Redesigning a nanobody against a Hahella Hpt domain

The starting design is a 124-residue nanobody that rests its three binding loops, the CDRs, against the helices of an Hpt domain-containing protein from Hahella.

Target sequence: MTTETHLDDAILSDLKEMMEGEFEFLVTTFIDDSKQRLEDIQSYLETDNPAEFGRACHSLKGSATNLGLPNLSDLCRQGEEMGYGGQLNQAVELVDQIKTEFDQVSVLLKDYI

Starting design: QVQLQESGGGLVQAGGSLRLSCAASGRPSILKTYGWFRQAPGKEREFVATVDTIYGDIVYADFVKGRFTLSRDNAKNMVYLQMNSLKPEDTAVYYCGATPLAGTFTSPHSLHYWGQGTQVTVSS

Folding the sequences together gives this model.
Amino acid sequence: MTTETHLDDAILSDLKEMMEGEFEFLVTTFIDDSKQRLEDIQSYLETDNPAEFGRACHSLKGSATNLGLPNLSDLCRQGEEMGYGGQLNQAVELVDQIKTEFDQVSVLLKDYI
Amino acid sequence: QVQLQESGGGLVQAGGSLRLSCAASGRPSILKTYGWFRQAPGKEREFVATVDTIYGDIVYADFVKGRFTLSRDNAKNMVYLQMNSLKPEDTAVYYCGATPLAGTFTSPHSLHYWGQGTQVTVSS
Repeated sequence: MTTETHLDDAILSDLKEMMEGEFEFLVTTFIDDSKQRLEDIQSYLETDNPAEFGRACHSLKGSATNLGLPNLSDLCRQGEEMGYGGQLNQAVELVDQIKTEFDQVSVLLKDYI
Repeated sequence: QVQLQESGGGLVQAGGSLRLSCAASGRPSILKTYGWFRQAPGKEREFVATVDTIYGDIVYADFVKGRFTLSRDNAKNMVYLQMNSLKPEDTAVYYCGATPLAGTFTSPHSLHYWGQGTQVTVSS
């Protein structure tokens, strides 16, 4: 299903139970920090900085994986590979996909709270 | 629930060394980033060092300049901060913080669990 491609309910349900009253804060922290990371990713693309682009994608991938966001995680994995591979000539479309997916999971995560 | 407990603070003369420890208990397996932050009286909590436990990335604040080293003992769920060449300016309460989010976090507002802090006092 589309929701399970974007959110892994098992991971999120377990986190919500473990964190109790801190789960909403975790979600809002993820959203706010990820907005900054996406700005960094865009900046590294524009300035042709593959090493930092890859590192920023690596960071977003890690958070997406831990929150159970498999599609976002996979897109970030692709960005990480491009950045560490040293070439960003195919990255414009990928960054657009990452931003689109982030916007979708942000809406879905807010409903999950 | 997750708990963090710092230890190892104390009084030391300038140029001296201390080793801080942070023990995670409860459900520490959910924690993916640990960090050391410090707070001097009247100031905001300041980033010192963080580590991502999945990817192993360590980030230090610029003022550290190689004087502090963050390390981990995964088997014991311990994170350490070795502090060398201490200066009076390093005097603060040092806090261990953590989050289930993986990454390089340098803001205290990005961490979700905190210990009670351990005092470090560096005299002239």

Residues are numbered sequentially along each chain, not by an antibody scheme. CDR1 lies over the target's Met18 and Asn66, and CDR2 sits by its His58. CDR3 supplies most of the contact, setting Pro100, Leu101 and His112 against a largely hydrophobic patch around target Leu26.

Every structure and outcome here comes from prediction, not measurement. Each step changes the parent sequence, meaning the best design so far.

1. Problem: Is Y113L predicted to improve on the starting design? Solution: Yes, it is an improvement. Tyr113 in CDR3 only grazes target Met19, and leucine makes no lasting contact. Elsewhere, binder Arg27, Ile30 and Ile54 gain contacts with target Asp14, Asn66 and His58 respectively, while some packing on target Lys61 and Gly62 disappears. The benefit may be indirect, since the leucine's own contacts do not explain it. Y113L is carried forward.

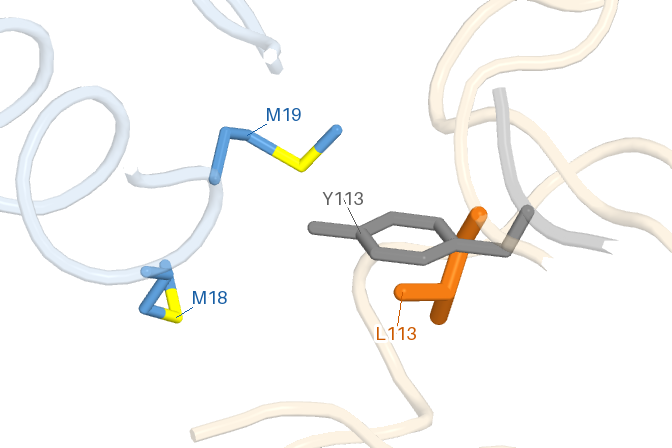
Y113L beside target Met18 and Met19, with the old side chain in gray, the new one in orange and target residues in blue. Each close-up shows one of several predicted models, with close polar atoms joined by dashes; the discussion ignores those that don't recur across predictions.

2. Problem: Can the variant with I54Q and H112V out-bind the parent sequence? Solution: Yes, it can, by a wide predicted margin. In CDR2, Gln54 trades isoleucine's packing on target His58 for a hydrogen bond to target Asn66. In CDR3, Val112 gives up histidine's contacts with target Met19 and Thr29, including a hydrogen bond, but stays against Phe25 and Leu26. An amide plausibly suits the polar site and valine the greasy one, though neither can take sole credit. Both changes are kept.

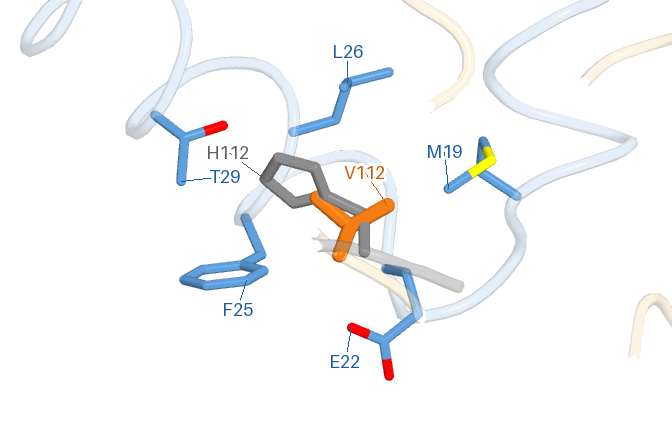
H112V among target Met19, Glu22, Phe25, Leu26 and Thr29.

3. Problem: Does R27G strengthen or weaken the modelled complex? Solution: It weakens it. Arg27 in CDR1 lies against target Met18, which glycine hardly reaches. Binder Val2 picks up contact with that methionine, but binder Asp57 loses its hydrogen bond to target His58. Removing the long side chain may both reduce packing and loosen the loop. Arg27 stays.

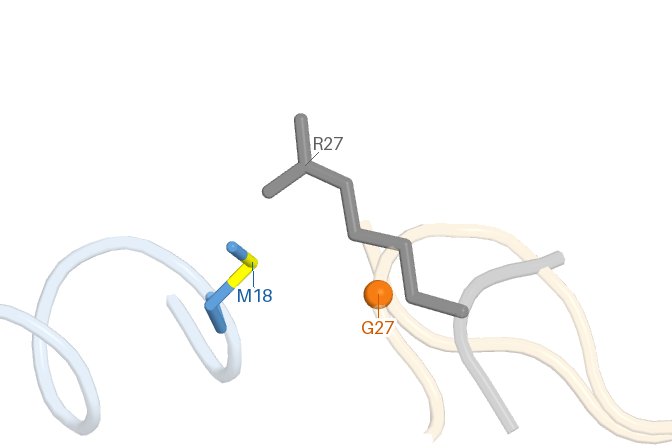
R27G next to target Met18.

4. Problem: Is A102P expected to bind better than the parent sequence? Solution: No, it is a large step backward. The backbone of Ala102 in CDR3 hydrogen-bonds to target Ser63 and Asn66. Proline rests against target Gly62 and Asn66 but makes none of those bonds. Its ring removes the backbone NH and restricts the loop's shape, which probably explains the loss. The change is dropped.

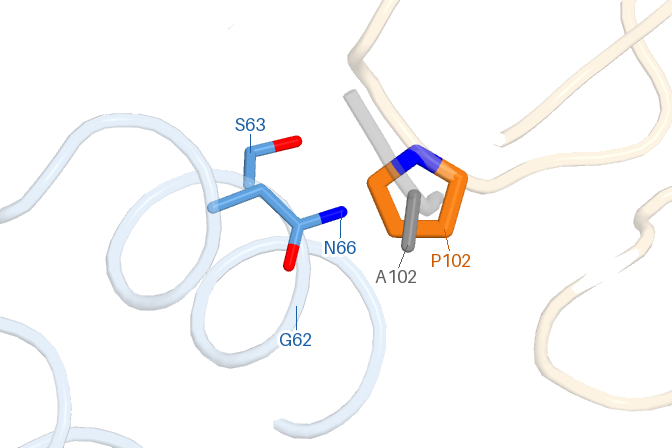
A102P with target Gly62, Ser63 and Asn66.

5. Problem: Can R27K together with D57R out-bind the parent sequence? Solution: No, it is predicted to fall short. Lys27 covers target Met18 as arginine does. In CDR2, however, Arg57 loses aspartate's hydrogen bond to target His58 and brings a positive charge close to target Arg55. Repulsion is a reasonable suspect, although the lysine may contribute too. Neither change is kept.

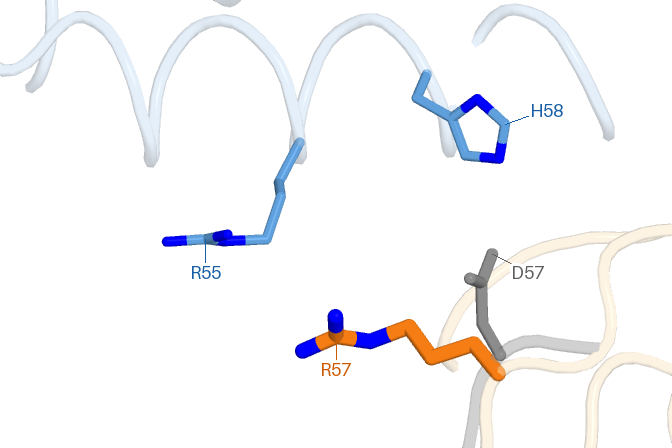
D57R near target Arg55 and His58.

6. Problem: Do I30R and H109S strengthen or weaken the predicted complex? Solution: They weaken it. Arg30 in CDR1 retains isoleucine's contacts with target Leu15 and Met18 and adds a salt bridge to Asp14. Binder residue 109 only brushes target Phe25 and Thr29 in either form. These contacts do not account for the result, though holding a charge against a hydrophobic surface may be costly. The parent sequence stands.

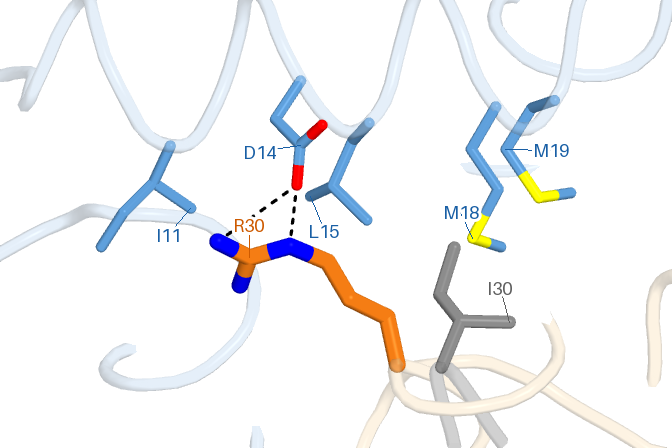
I30R with target Ile11, Asp14, Leu15, Met18 and Met19.

7. Problem: Is the variant with Q54E and L111Y an improvement in predicted binding? Solution: No, it is a step backward. Glu54 loses glutamine's hydrogen bond to target Asn66 and merely skims His58, while binder residue 111 stays at the fringe of target Phe25. Glutamate's charged side chain cannot donate a hydrogen bond, which may matter here, but the tyrosine's effect cannot be separated out. Both are discarded.

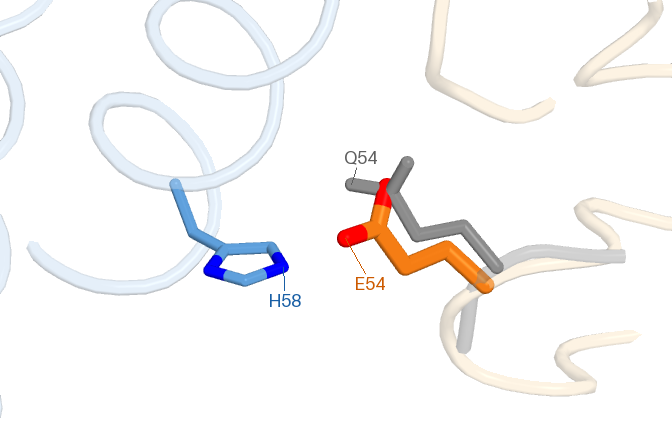
Q54E near target His58, with the old binder laid onto the new pose.

8. Problem: Can F105Q with H109T out-bind the parent sequence? Solution: No, it falls far short in the prediction. Phe105 in CDR3 lies against target Asp33, whereas glutamine makes only glancing contact with Asp33 and Arg37. Binder Thr109 is as peripheral as the histidine it replaces. A broad, rigid ring may fill this spot better than a flexible amide, despite the charged surroundings, though neither change is tested alone. The pair is set aside.

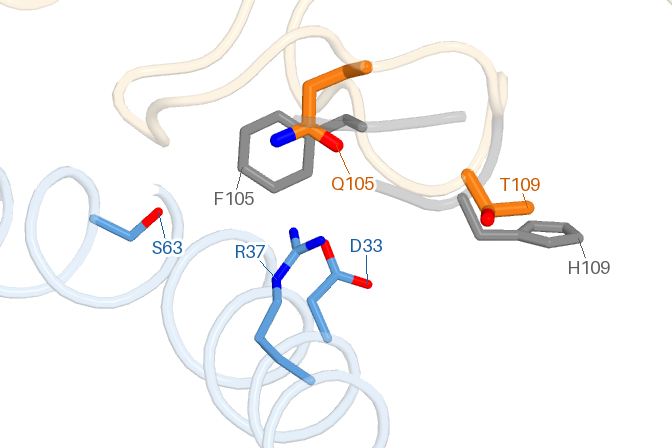
F105Q and H109T, with target Asp33, Arg37 and Ser63.

9. Problem: Does T104Y strengthen or weaken the computed complex? Solution: It weakens it greatly. Thr104 in CDR3 makes backbone hydrogen bonds with target Arg37 and Ser59, while tyrosine finds no stable contact at all. The bulky ring probably cannot fit while the loop lies close enough to form those bonds. Tyrosine is not kept.

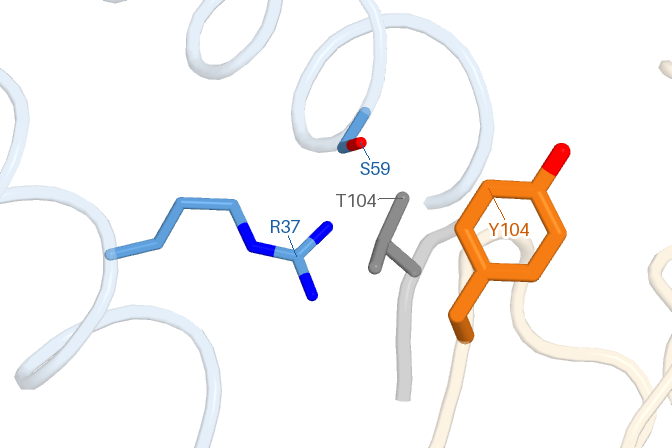
T104Y beside target Arg37 and Ser59.

10. Problem: Is the variant with I30F and T104D predicted to improve on the parent sequence? Solution: Yes, it is an improvement. Binder Asp104 preserves the backbone bonds with target Arg37 and Ser59, nestles against Ser59 and adds a salt bridge to Arg55. Binder Phe30 covers target Met18 and Met19, where isoleucine covers Leu15 and Met18. A small acid near arginines and a ring against methionines both make chemical sense, and either could drive the gain. Both join the parent sequence.

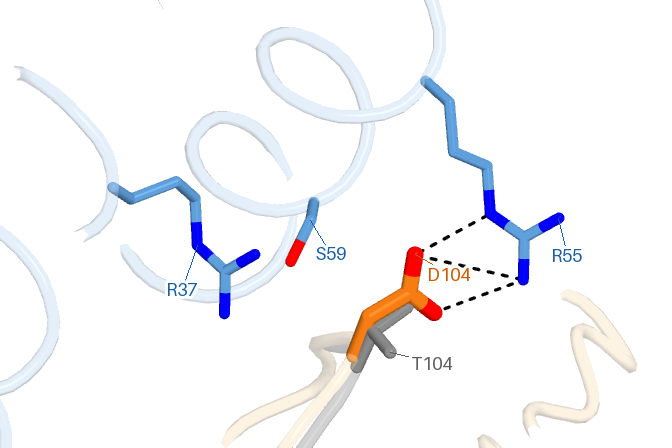
T104D with target Arg37, Arg55 and Ser59.

11. Problem: Can Q54L with L101W out-bind the parent sequence? Solution: No, it is predicted to fall far short. The variant has no reliably modelled placement, so its contacts cannot be read. In the parent sequence, Leu101 fits among target Leu26, Phe30, Ser63, Asn66 and Leu67, and binder Gln54 bonds to that same Asn66. Tryptophan may overfill the pocket, and the Leu54 side chain cannot hydrogen-bond. Neither change survives.

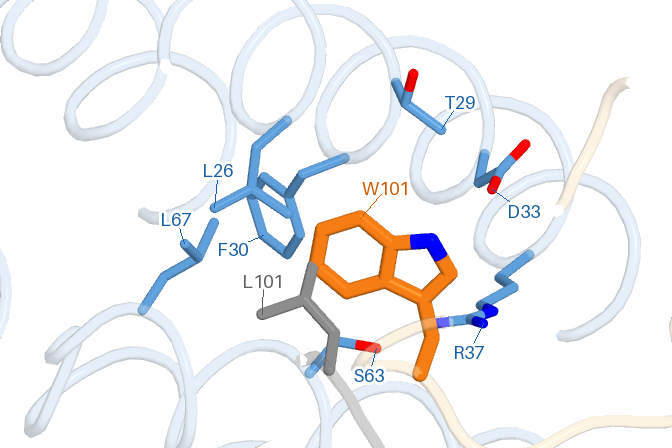
L101W with target residues including Leu26, Phe30, Ser63 and Leu67.

12. Problem: Does P100A strengthen or weaken the modelled complex? Solution: It weakens it sharply. Pro100 in CDR3 touches target Leu15, Met19 and Leu26, and alanine retains only Leu26. Ala100 gains a backbone hydrogen bond to target Asn66, but binder Gln54 and Leu101 lose their contacts there. Proline's ring likely provides both hydrophobic cover and a brace for the loop. Pro100 stays.

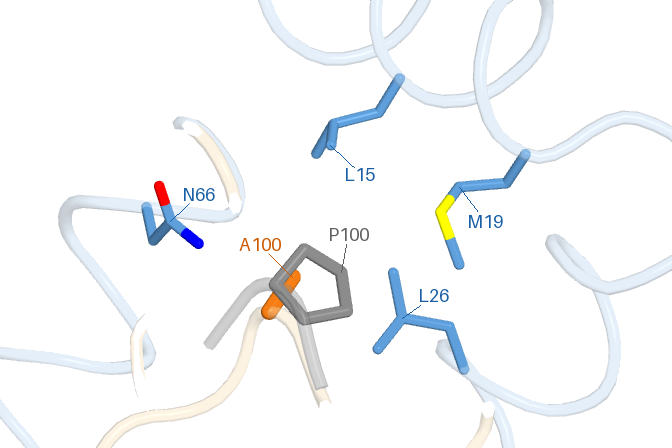
P100A among target Leu15, Met19, Leu26 and Asn66.

13. Problem: Is P100A combined with L111Y an improvement over the parent sequence? Solution: No, predicted binding takes a large step backward. Ala100 again lets go of target Leu15 and Met19, and binder Tyr111, like leucine, scarcely meets target Phe25. Since P100A alone fares similarly, it probably accounts for the loss, and the tyrosine offers no evident rescue. Both are dropped.

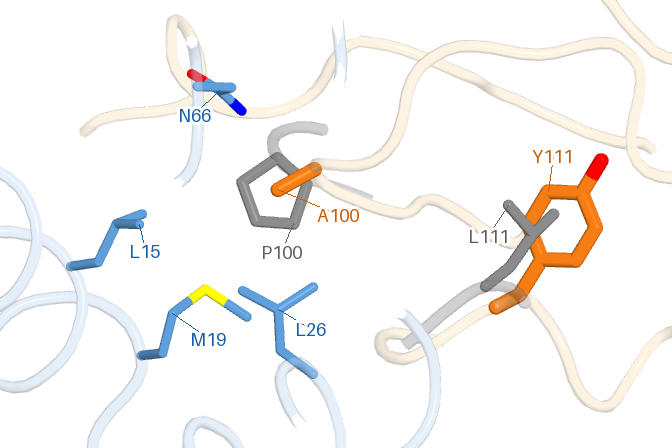
P100A and L111Y, with target Leu15, Met19, Leu26 and Asn66.

14. Problem: Can T53L out-bind the parent sequence? Solution: No, the prediction is roughly a tie. Neither threonine nor leucine at this CDR2 position holds a contact with the target, and the rest of the interface is unchanged. The extra hydrophobic surface apparently has no partner on the target. Thr53 remains.

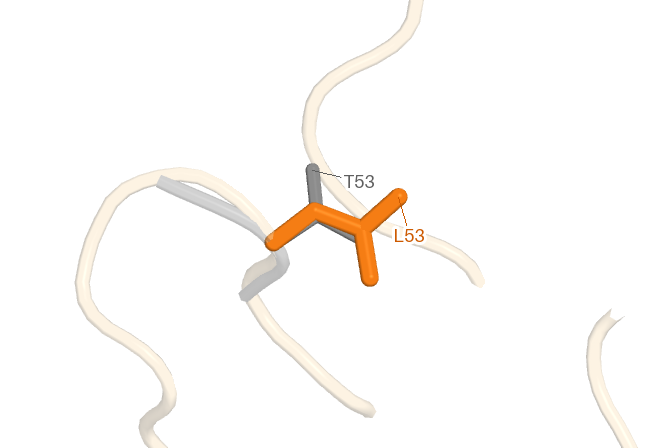
T53L, with no target residue close enough to be drawn.

15. Problem: Do G103S and S110N strengthen or weaken the predicted complex? Solution: They weaken it greatly. In CDR3, Gly103 lightly touches target Ser59 and Ser63, while serine forms hydrogen bonds to target Asp33 and Arg37. Binder Asn110, however, loses Ser110's bond to that aspartate, and CDR2 loses its bonds to target Asn66 and His58. One or both larger side chains may push the binder out of register. Neither is kept.

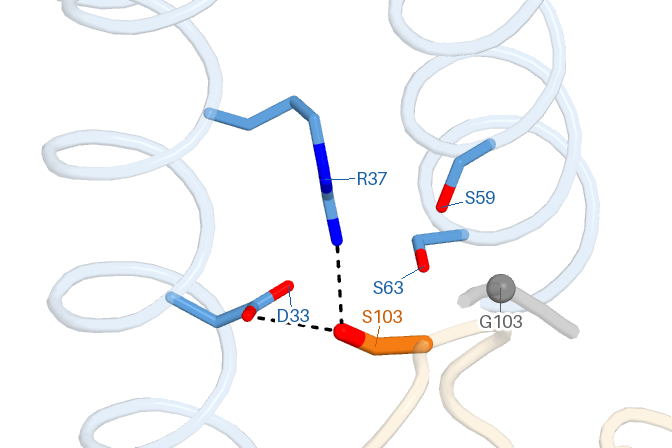
G103S near target Asp33, Arg37, Ser59 and Ser63.

16. Problem: Is the variant with L101I and S110P expected to bind better than the parent sequence? Solution: No, it is a major step backward. Binder Ile101 gains target Thr29 but loses leucine's reach to Asn66 and Leu67. Binder Pro110 forfeits serine's hydrogen bond to target Asp33, and CDR3 also loses backbone bonds with target Ser63 and Arg37. Isoleucine's branching near the backbone, proline's rigidity or both may distort the loop. The parent sequence is retained.

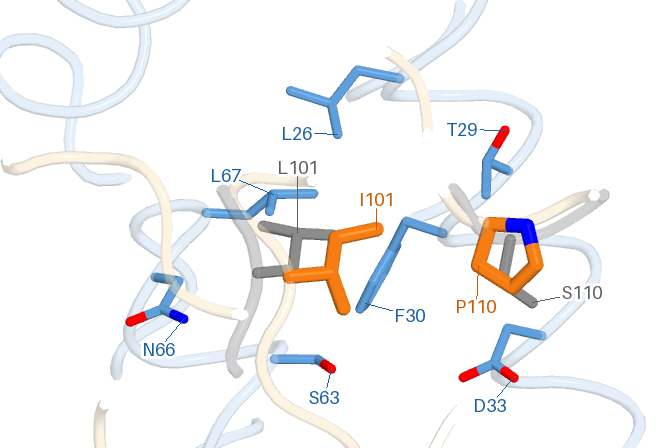
L101I and S110P, with target residues including Thr29, Phe30, Asp33, Asn66 and Leu67.

The best design comes from step 10 and carries I30F, I54Q, T104D, H112V and Y113L. It is predicted to bind far better than the start, with a confidently modelled interface.

Final design: QVQLQESGGGLVQAGGSLRLSCAASGRPSFLKTYGWFRQAPGKEREFVATVDTQYGDIVYADFVKGRFTLSRDNAKNMVYLQMNSLKPEDTAVYYCGATPLAGDFTSPHSLVLWGQGTQVTVSS

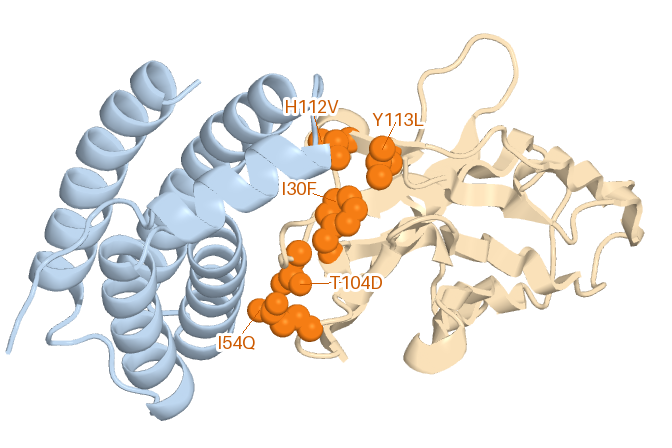
The whole final complex, with the target in pale blue, the binder in pale orange and side chains that differ from the start as orange spheres.

The predictions favor a closely fitted CDR3 above all. Binder Pro100, Leu101 and Val112 offer compact hydrophobic side chains to the patch around target Leu26. Small residues at binder positions 102 to 104 appear to let the backbone bond with the target's helices, with Asp104 also pairing with target Arg55. The ring of binder Phe105 and the small, polar Ser110 both meet target Asp33.

Around that core, the favored binder sets Arg27 and a hydrophobic residue 30 against target Met18, an amide at position 54 by target Asn66, and an acid at position 57 by target His58, which binder Tyr55 also covers. Several of these preferences rest on paired changes and remain tentative.

The predictions argue against proline at binder position 102, a bulky ring at 104, and trimming Pro100 or Arg27. Less directly, they discourage reshaping Leu101, replacing Phe105 or Ser110, and placing positive charge at 30 or 57. A new salt bridge or hydrogen bond is no guarantee of progress, especially when existing contacts are lost along the way.